Q: What surface does this nanobody cover on its target, a bacterial SET domain-containing protein-lysine N-methyltransferase?

A: A patch rich in aromatic side chains, formed by a short helix, a strand and several loops. Every structure and outcome here is a computed prediction, not a measurement.

Q: Here is the target: MPKPKIFTESDFDVRPSTIKGAGQGLFAKTHIREEDTIGYYTGEVIDENAFHDPERPFSAYVLWVCRTHIIIGEGPKANYTRYINHSDEPNAFLVVSHRWKSARFEALCDIAPGEEIFFNYGEDYWE

And here is the starting nanobody: QVQLVESGGALVQPGGSLRLSCAASGFTFRINAYRWYRQAPGKEREWVAGMYVMGGFTSYEDSVKGRFTISRDDARNTVYLQMNSLKPEDTAVYYCNVYSRGNYWGQGTQVTVSS

Folding the sequences together gives this model.
Amino acid sequence: MPKPKIFTESDFDVRPSTIKGAGQGLFAKTHIREEDTIGYYTGEVIDENAFHDPERPFSAYVLWVCRTHIIIGEGPKANYTRYINHSDEPNAFLVVSHRWKSARFEALCDIAPGEEIFFNYGEDYWE
Amino acid sequence: QVQLVESGGALVQPGGSLRLSCAASGFTFRINAYRWYRQAPGKEREWVAGMYVMGGFTSYEDSVKGRFTISRDDARNTVYLQMNSLKPEDTAVYYCNVYSRGNYWGQGTQVTVSS
């Protein structure tokens, strides 16, 4: 089996999305193979009580893993995966794990340099 | 124009049931969550129930677990709160909240549980 590739921020560009109105998007700078882990979604971790505080400001970067692990993809712990936008024609998918309290993006197919990375927000995979 | 319209609040006896509705319209962005909050006189607004679109999770504040059920009609963009076995301490103004590119709040609907 080929050795899993580990990507870092330098393997990606953040620039205006190809989707109108989506703001910034994430673009590959290198070839990403089908089933490669693109990256883990990271940020501030809060529980549901903190999330539901009516005085907590809105964030566009909320990713719900479980009641004790909600990731806010903002601040110094956030990474490049926060820029992955939704598409009905995705080239990546989200894998959420309650057991490992993690969320990661995997490539659904080969992604060429220069392509924008997308996932389908409604078609996540659970472990 | 984003609009949230709550309905279904009423006066009901202890042990009774009510179903609250929240019709959501004008949203052009993905809705991440639907939530219900309530506020009793002189108290802070508190969370009651939530439904997270991604993963299909529902969650409830401890005092309403087993009595309240949040649900959604996908075709109508309407969220519901079924409230059973109502108690006087459930008396409050109930607010619908939509989490989508912002926090959006309804005007509230009054629920009164009294003998």

Numbering runs sequentially along each chain, with no antibody scheme. Before I order the binder substitution Gly55Lys, is it expected to hurt binding?

A: Yes, predicted binding suffers, so the parent sequence stays. Gly55, in CDR2, only grazes the target. Lysine lies against target Trp64 and hydrogen-bonds to its backbone, but binder Phe57 loses target His98. The long chain may disturb its neighbours.

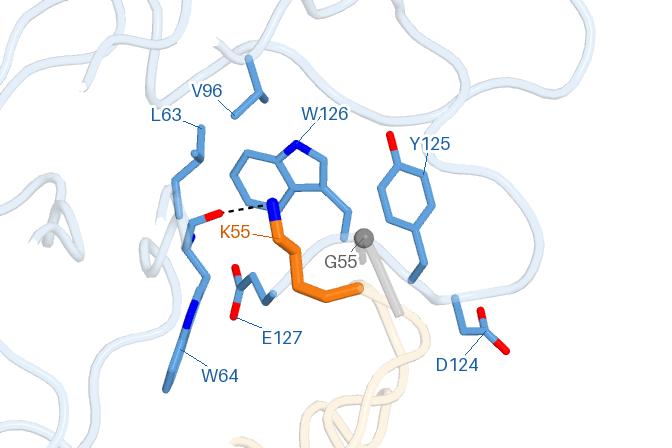
Gly55Lys near target Trp64 and Trp126, with the old side chain gray, the new one orange and target residues blue. Here and below, any dashes link polar atoms that lie close in one sampled model; the description keeps to bonds found in a majority of the models.

Q: Suppose Tyr52Phe and Arg101Thr were present. Would this be a poorer binder?

A: No, a better one in the model, and both enter the parent sequence. In CDR2, Tyr52 rests on target Trp64 alone, while phenylalanine also reaches target Phe51 and Val62. Dropping the hydroxyl plausibly suits these nonpolar partners. CDR3 position 101 skims target Phe58 either way, though this step cannot divide the credit.

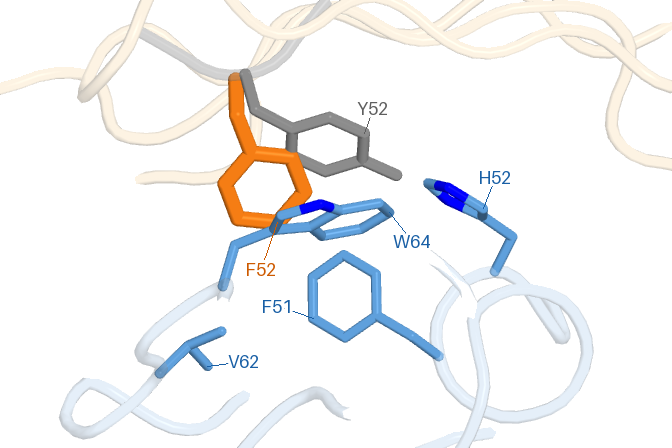
Tyr52Phe with target Phe51, Val62 and Trp64.

Q: What's the likely effect of Phe57His?

A: Likely no real change, so it is not kept. This CDR2 ring stays on target Trp64 and adds target Trp126, while binder Glu44 comes near the similarly charged target Glu55. Either ring seems to serve.

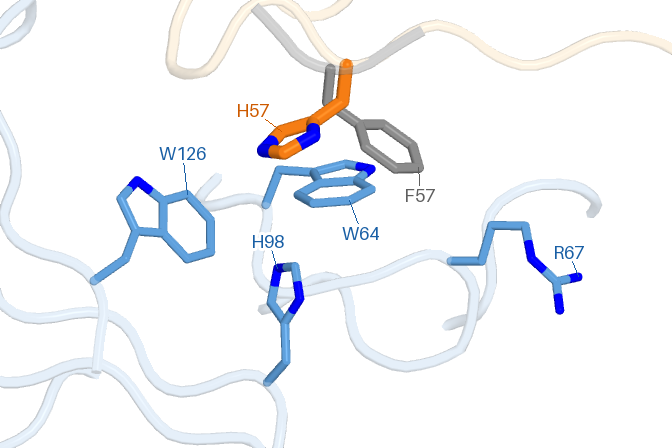
Phe57His beside target Trp64 and Trp126.

Q: Would ordering Asn32Leu together with Phe57His cost binding?

A: No, the pair is predicted to help, and both join the parent sequence. In CDR1, Asn32 hydrogen-bonds to target Tyr121, whereas leucine nestles against that ring and target Ala60. Position 57 keeps target Trp64. Since histidine alone is neutral, leucine's nonpolar contact probably supplies the gain.

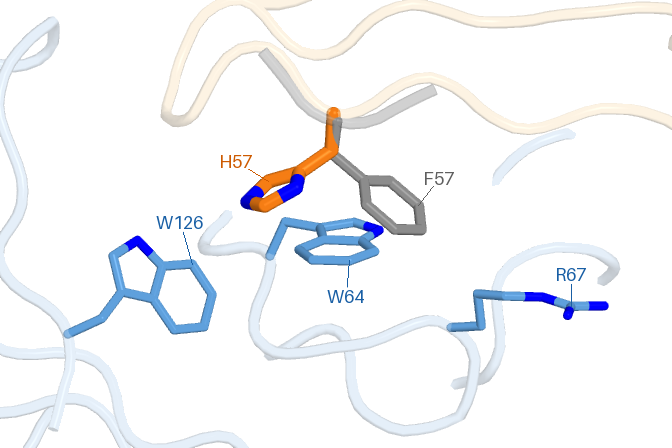
Phe57His with target Trp64, Arg67 and Trp126.

Q: With Gly55His and Gly102Ser, would the binder be poorer?

A: No, it is modelled as about as good, and the parent sequence stands. His55 gains a contact with target Tyr125, while CDR3 position 102 still only brushes target Phe58. Extra contact at the rim apparently adds little.

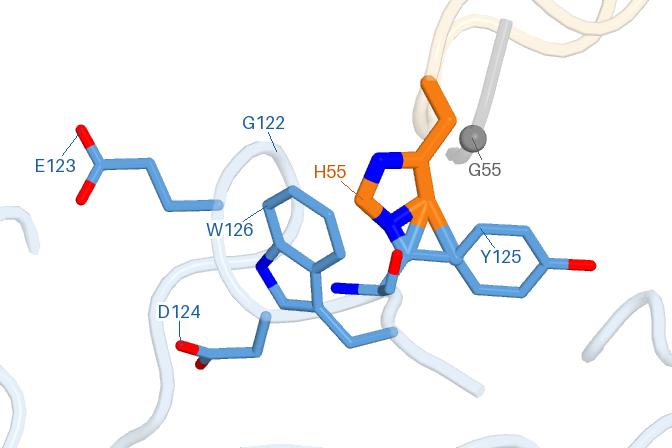
Gly55His near target Asp124 and Tyr125.

Q: What should I expect from Tyr99Ile with Ser100Phe?

A: A large predicted loss, so neither is kept. Tyr99, in CDR3, lies against target Phe51, Phe58 and Val62 and hydrogen-bonds to the backbone of target Ser59. Isoleucine retains only the two phenylalanines, and Phe100 hardly meets the target. Lost reach at 99 is a plausible cause.

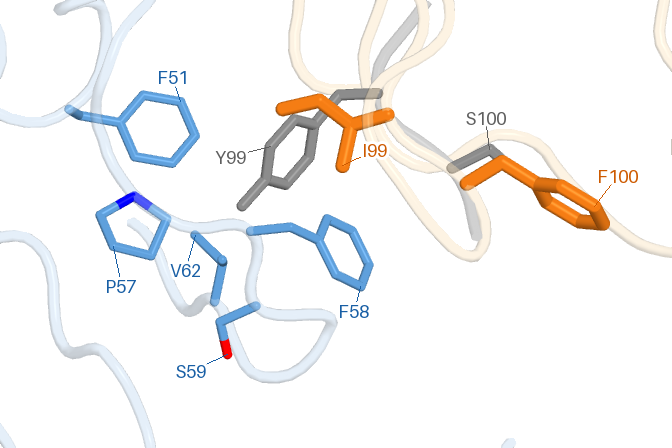
Tyr99Ile and Ser100Phe near target Phe51, Phe58, Ser59 and Val62.

Q: Before I order Phe29Met with Arg35Met, do they hurt?

A: Yes, predicted binding suffers badly, and both are dropped. In CDR1, Arg35 lies along target His52 and hydrogen-bonds to it and to the backbone of target Phe51. Methionine touches both but cannot donate those bonds, and the binder shifts position. Met29 also loses a faint contact with target Gly21. The arginine may be what fixes the pose.

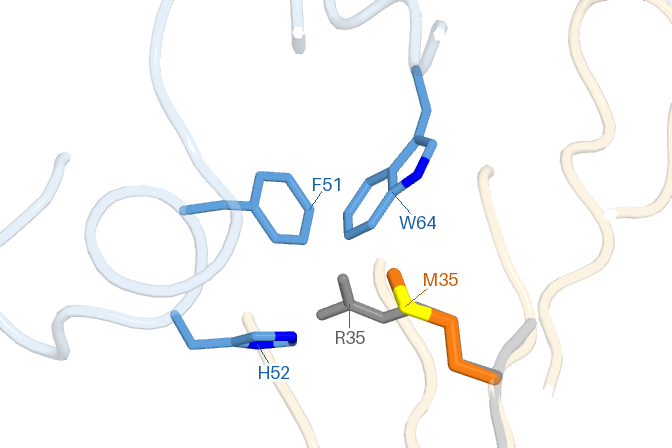
Arg35Met with target Phe51, His52 and Trp64, the old binder laid onto the new pose.

Q: Suppose Phe52Met and Thr101Tyr were present. A poorer binder?

A: Yes, poorer by prediction, so the parent sequence stays. Met52 keeps target Phe51 and Trp64, and Tyr101 gains target Phe58 and Ala60. The contacts don't explain the loss, though a flexible chain may fit between aromatics less well than a ring.

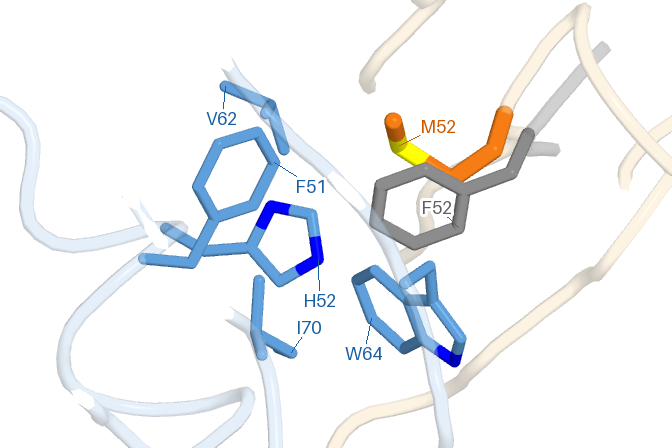
Phe52Met with target Phe51, Val62 and Trp64.

Q: What's the likely effect of Tyr99Leu?

A: Likely a loss in binding, and it is not kept. Like isoleucine, leucine holds target Phe51 and Phe58 but gives up target Val62 and the bond to the target Ser59 backbone. With no other substitution present, this suggests that greasy bulk cannot replace tyrosine's reach and hydroxyl.

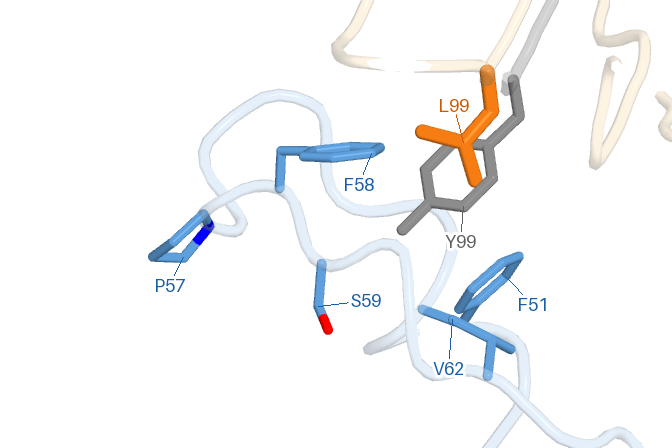
Tyr99Leu with target Phe51, Phe58, Ser59 and Val62.

Q: If I order Phe29Leu with Phe52Ala, does binding suffer?

A: Yes, severely in the model, so both are discarded. Neither new residue keeps a steady hold on the target, and binder Leu32 and Met54 lose contacts too. Phe29 only skims target Gly21, so the gap left beside target Phe51 and Trp64 is the likelier cause.

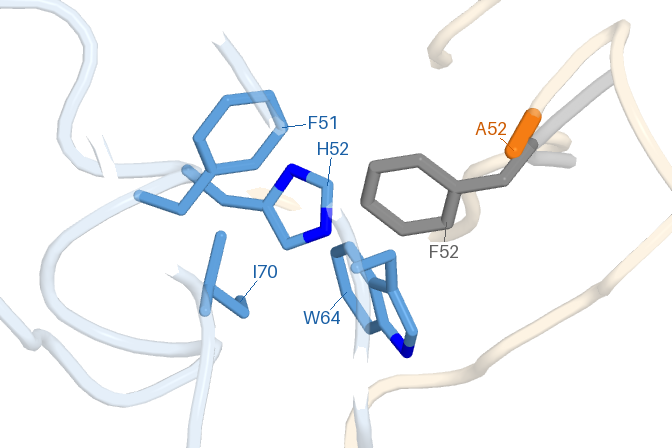
Phe52Ala near target Phe51 and Trp64.

Q: Would Met54Pro make a poorer binder?

A: No, a better one by prediction, and it enters the parent sequence. In CDR2, Met54 touches target Leu63, Leu94, Phe119 and Tyr121. Proline keeps only Tyr121, but binder Phe52 now also reaches target Val62 and Tyr121. Proline restricts the backbone and may set the loop in a shape that seats Phe52 better.

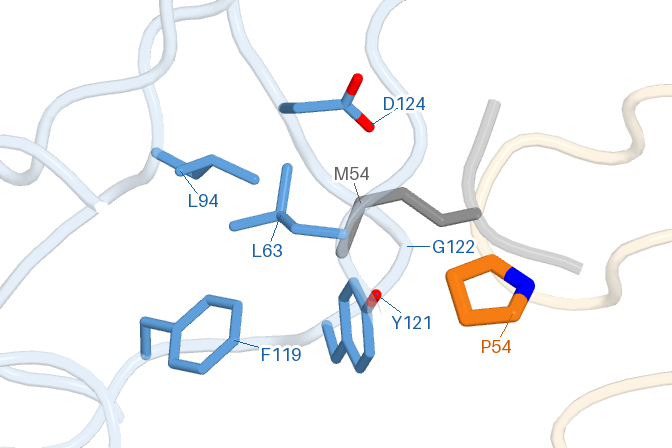
Met54Pro with target Leu63, Leu94, Phe119 and Tyr121.

Q: What's the likely effect of Arg30Leu plus Arg35Leu?

A: Likely a large loss in binding, so the parent sequence holds. In CDR1, Leu30 touches target His86 and Tyr121 but lacks arginine's hydrogen bond to that histidine. Leu35 scarcely reaches target His52 and loses the bonds there and to the target Phe51 backbone. These sites seem to favor polar partners, though the two effects cannot be separated.

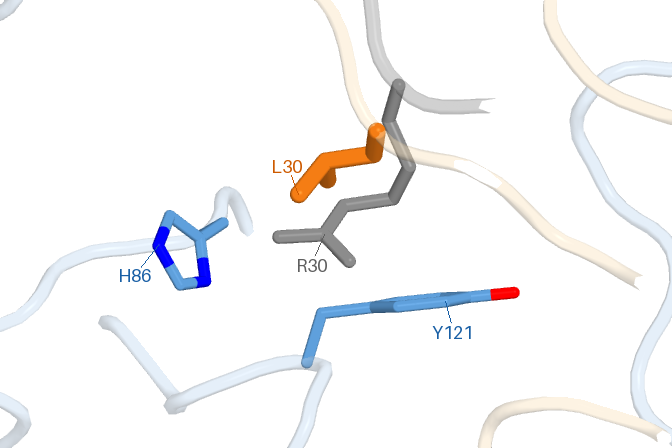
Arg30Leu with target His86 and Tyr121.

Q: Before I order Phe52Ile, does it hurt?

A: Yes, predicted binding falls, and phenylalanine stays. Its ring spans target Phe51, Val62, Trp64 and Tyr121, whereas isoleucine reaches only Trp64. The shorter, branched chain apparently cannot bridge this hollow.

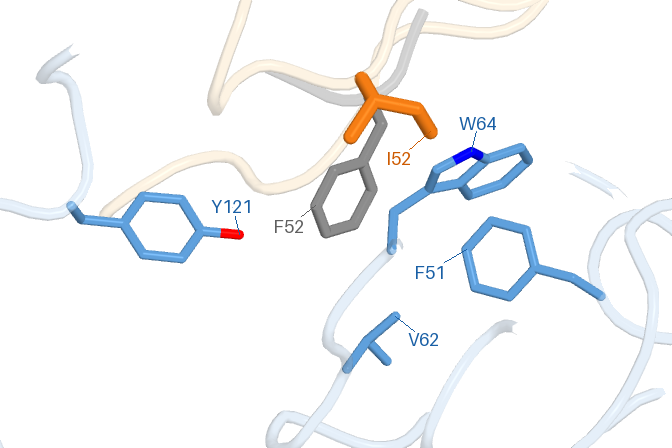
Phe52Ile with target Phe51, Val62, Trp64 and Tyr121.

Q: Suppose His57Trp and Ser100Leu were present. Would binding be poorer?

A: Yes, it is computed to be poorer, and neither is kept. Trp57 holds target Trp64 but swaps target Trp126 for His98, and binder Phe52 loses target Phe51. Leu100 merely brushes target Phe58, as serine does. The larger ring may nudge CDR2 out of place.

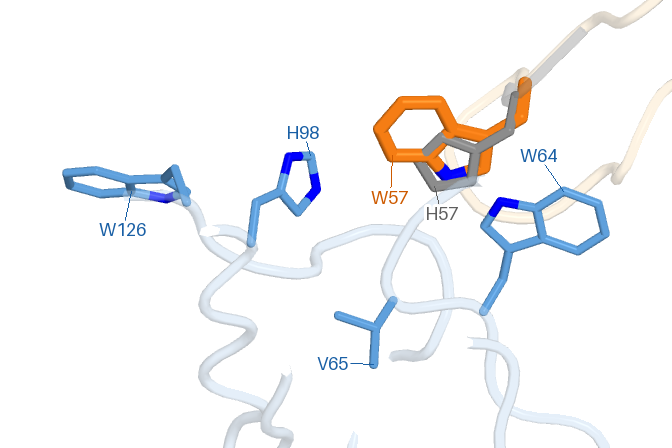
His57Trp with target Trp64, His98 and Trp126.

Q: What would Pro54Gln with Tyr99Arg likely do?

A: Likely weaken binding, so the parent sequence stays. Gln54 adds contacts, including hydrogen bonds to target Asp124 and the target Trp64 backbone, but binder Phe52 loses target Tyr121. Arg99 keeps the bond to the target Ser59 backbone yet misses target Val62. The new bonds apparently fail to repay the lost ring contacts.

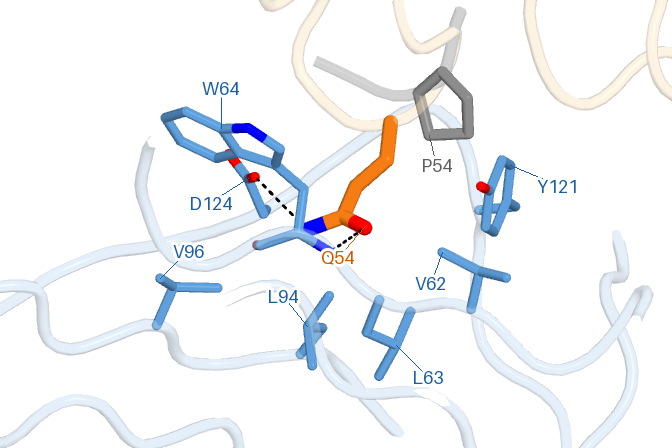
Pro54Gln with target Leu63, Trp64, Tyr121 and Asp124.

Q: Would ordering Pro54Asp with Ser59Ala cost binding?

A: Yes, heavily in the prediction, and both are dropped. Asp54 still touches target Tyr121, but binder Leu32 and Phe52 lose it. Ala59, in CDR2, gives up serine's hydrogen bond to target His52. Either that loss or a charge beside an aromatic ring could be responsible.

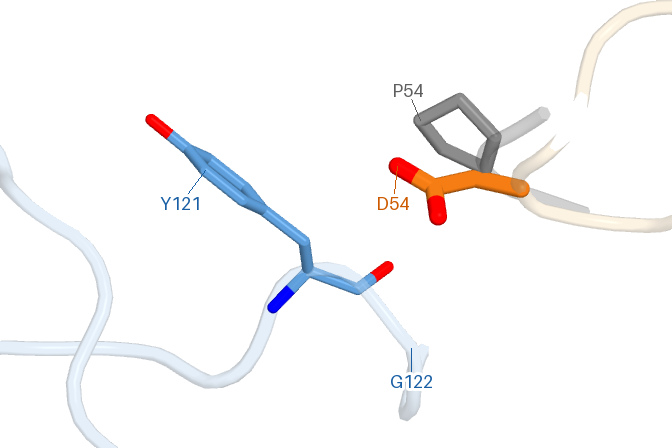
Pro54Asp with target Tyr121 and Gly122.

Q: With Arg35Tyr and Thr101Ile, is the binder poorer?

A: Yes, far poorer by prediction, and neither is kept. No reliable bound arrangement emerges, so the new contacts are unknown. Thr101 only grazes the target, which points tentatively to losing Arg35's hydrogen bonds at target Phe51 and His52.

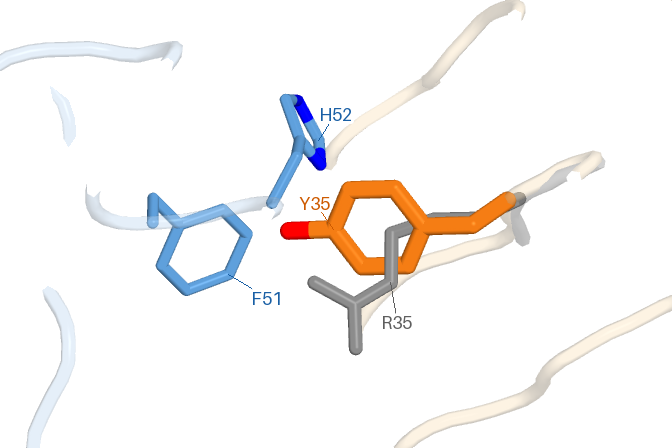
Arg35Tyr near target Phe51 and His52, the variant laid onto the earlier design's pose.

Q: Which design comes out best overall?

A: The one carrying Asn32Leu, Tyr52Phe, Met54Pro, Phe57His and Arg101Thr. Its predicted binding is far better than the start's, with moderate confidence in the interface: QVQLVESGGALVQPGGSLRLSCAASGFTFRILAYRWYRQAPGKEREWVAGMFVPGGHTSYEDSVKGRFTISRDDARNTVYLQMNSLKPEDTAVYYCNVYSTGNYWGQGTQVTVSS

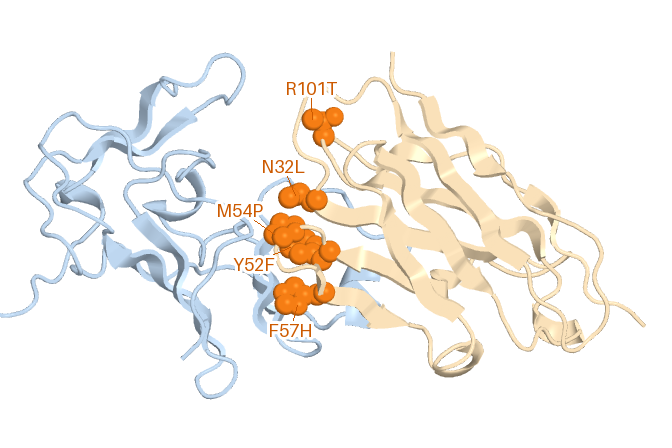
The whole final complex, target pale blue and binder pale orange, with side chains that differ from the start as orange spheres.

Q: What does this target want from a binder?

A: The predictions favor hydrogen bonds around the target's histidines. Binder Arg35, Ser59 and framework Tyr37 bond to target His52, with binder Trp47 resting against it, and binder Arg30 bonds to target His86.

On the neighbouring aromatic surface, they favor phenylalanine at binder position 52, bridging target Phe51, Val62, Trp64 and Tyr121, and tyrosine at 99, combining ring contacts with a backbone hydrogen bond. Leucine at 32 and proline at 54 suit target Tyr121, and histidine or phenylalanine at 57 suits target Trp64.

They disfavor non-aromatic replacements at 52 and 99, and lysine at 55. Designs that lose Arg35, put a polar residue at 54 or carry tryptophan at 57 also fare worse, though each includes a second substitution. Extra contacts alone, especially at the rim, are no guide to better predicted binding.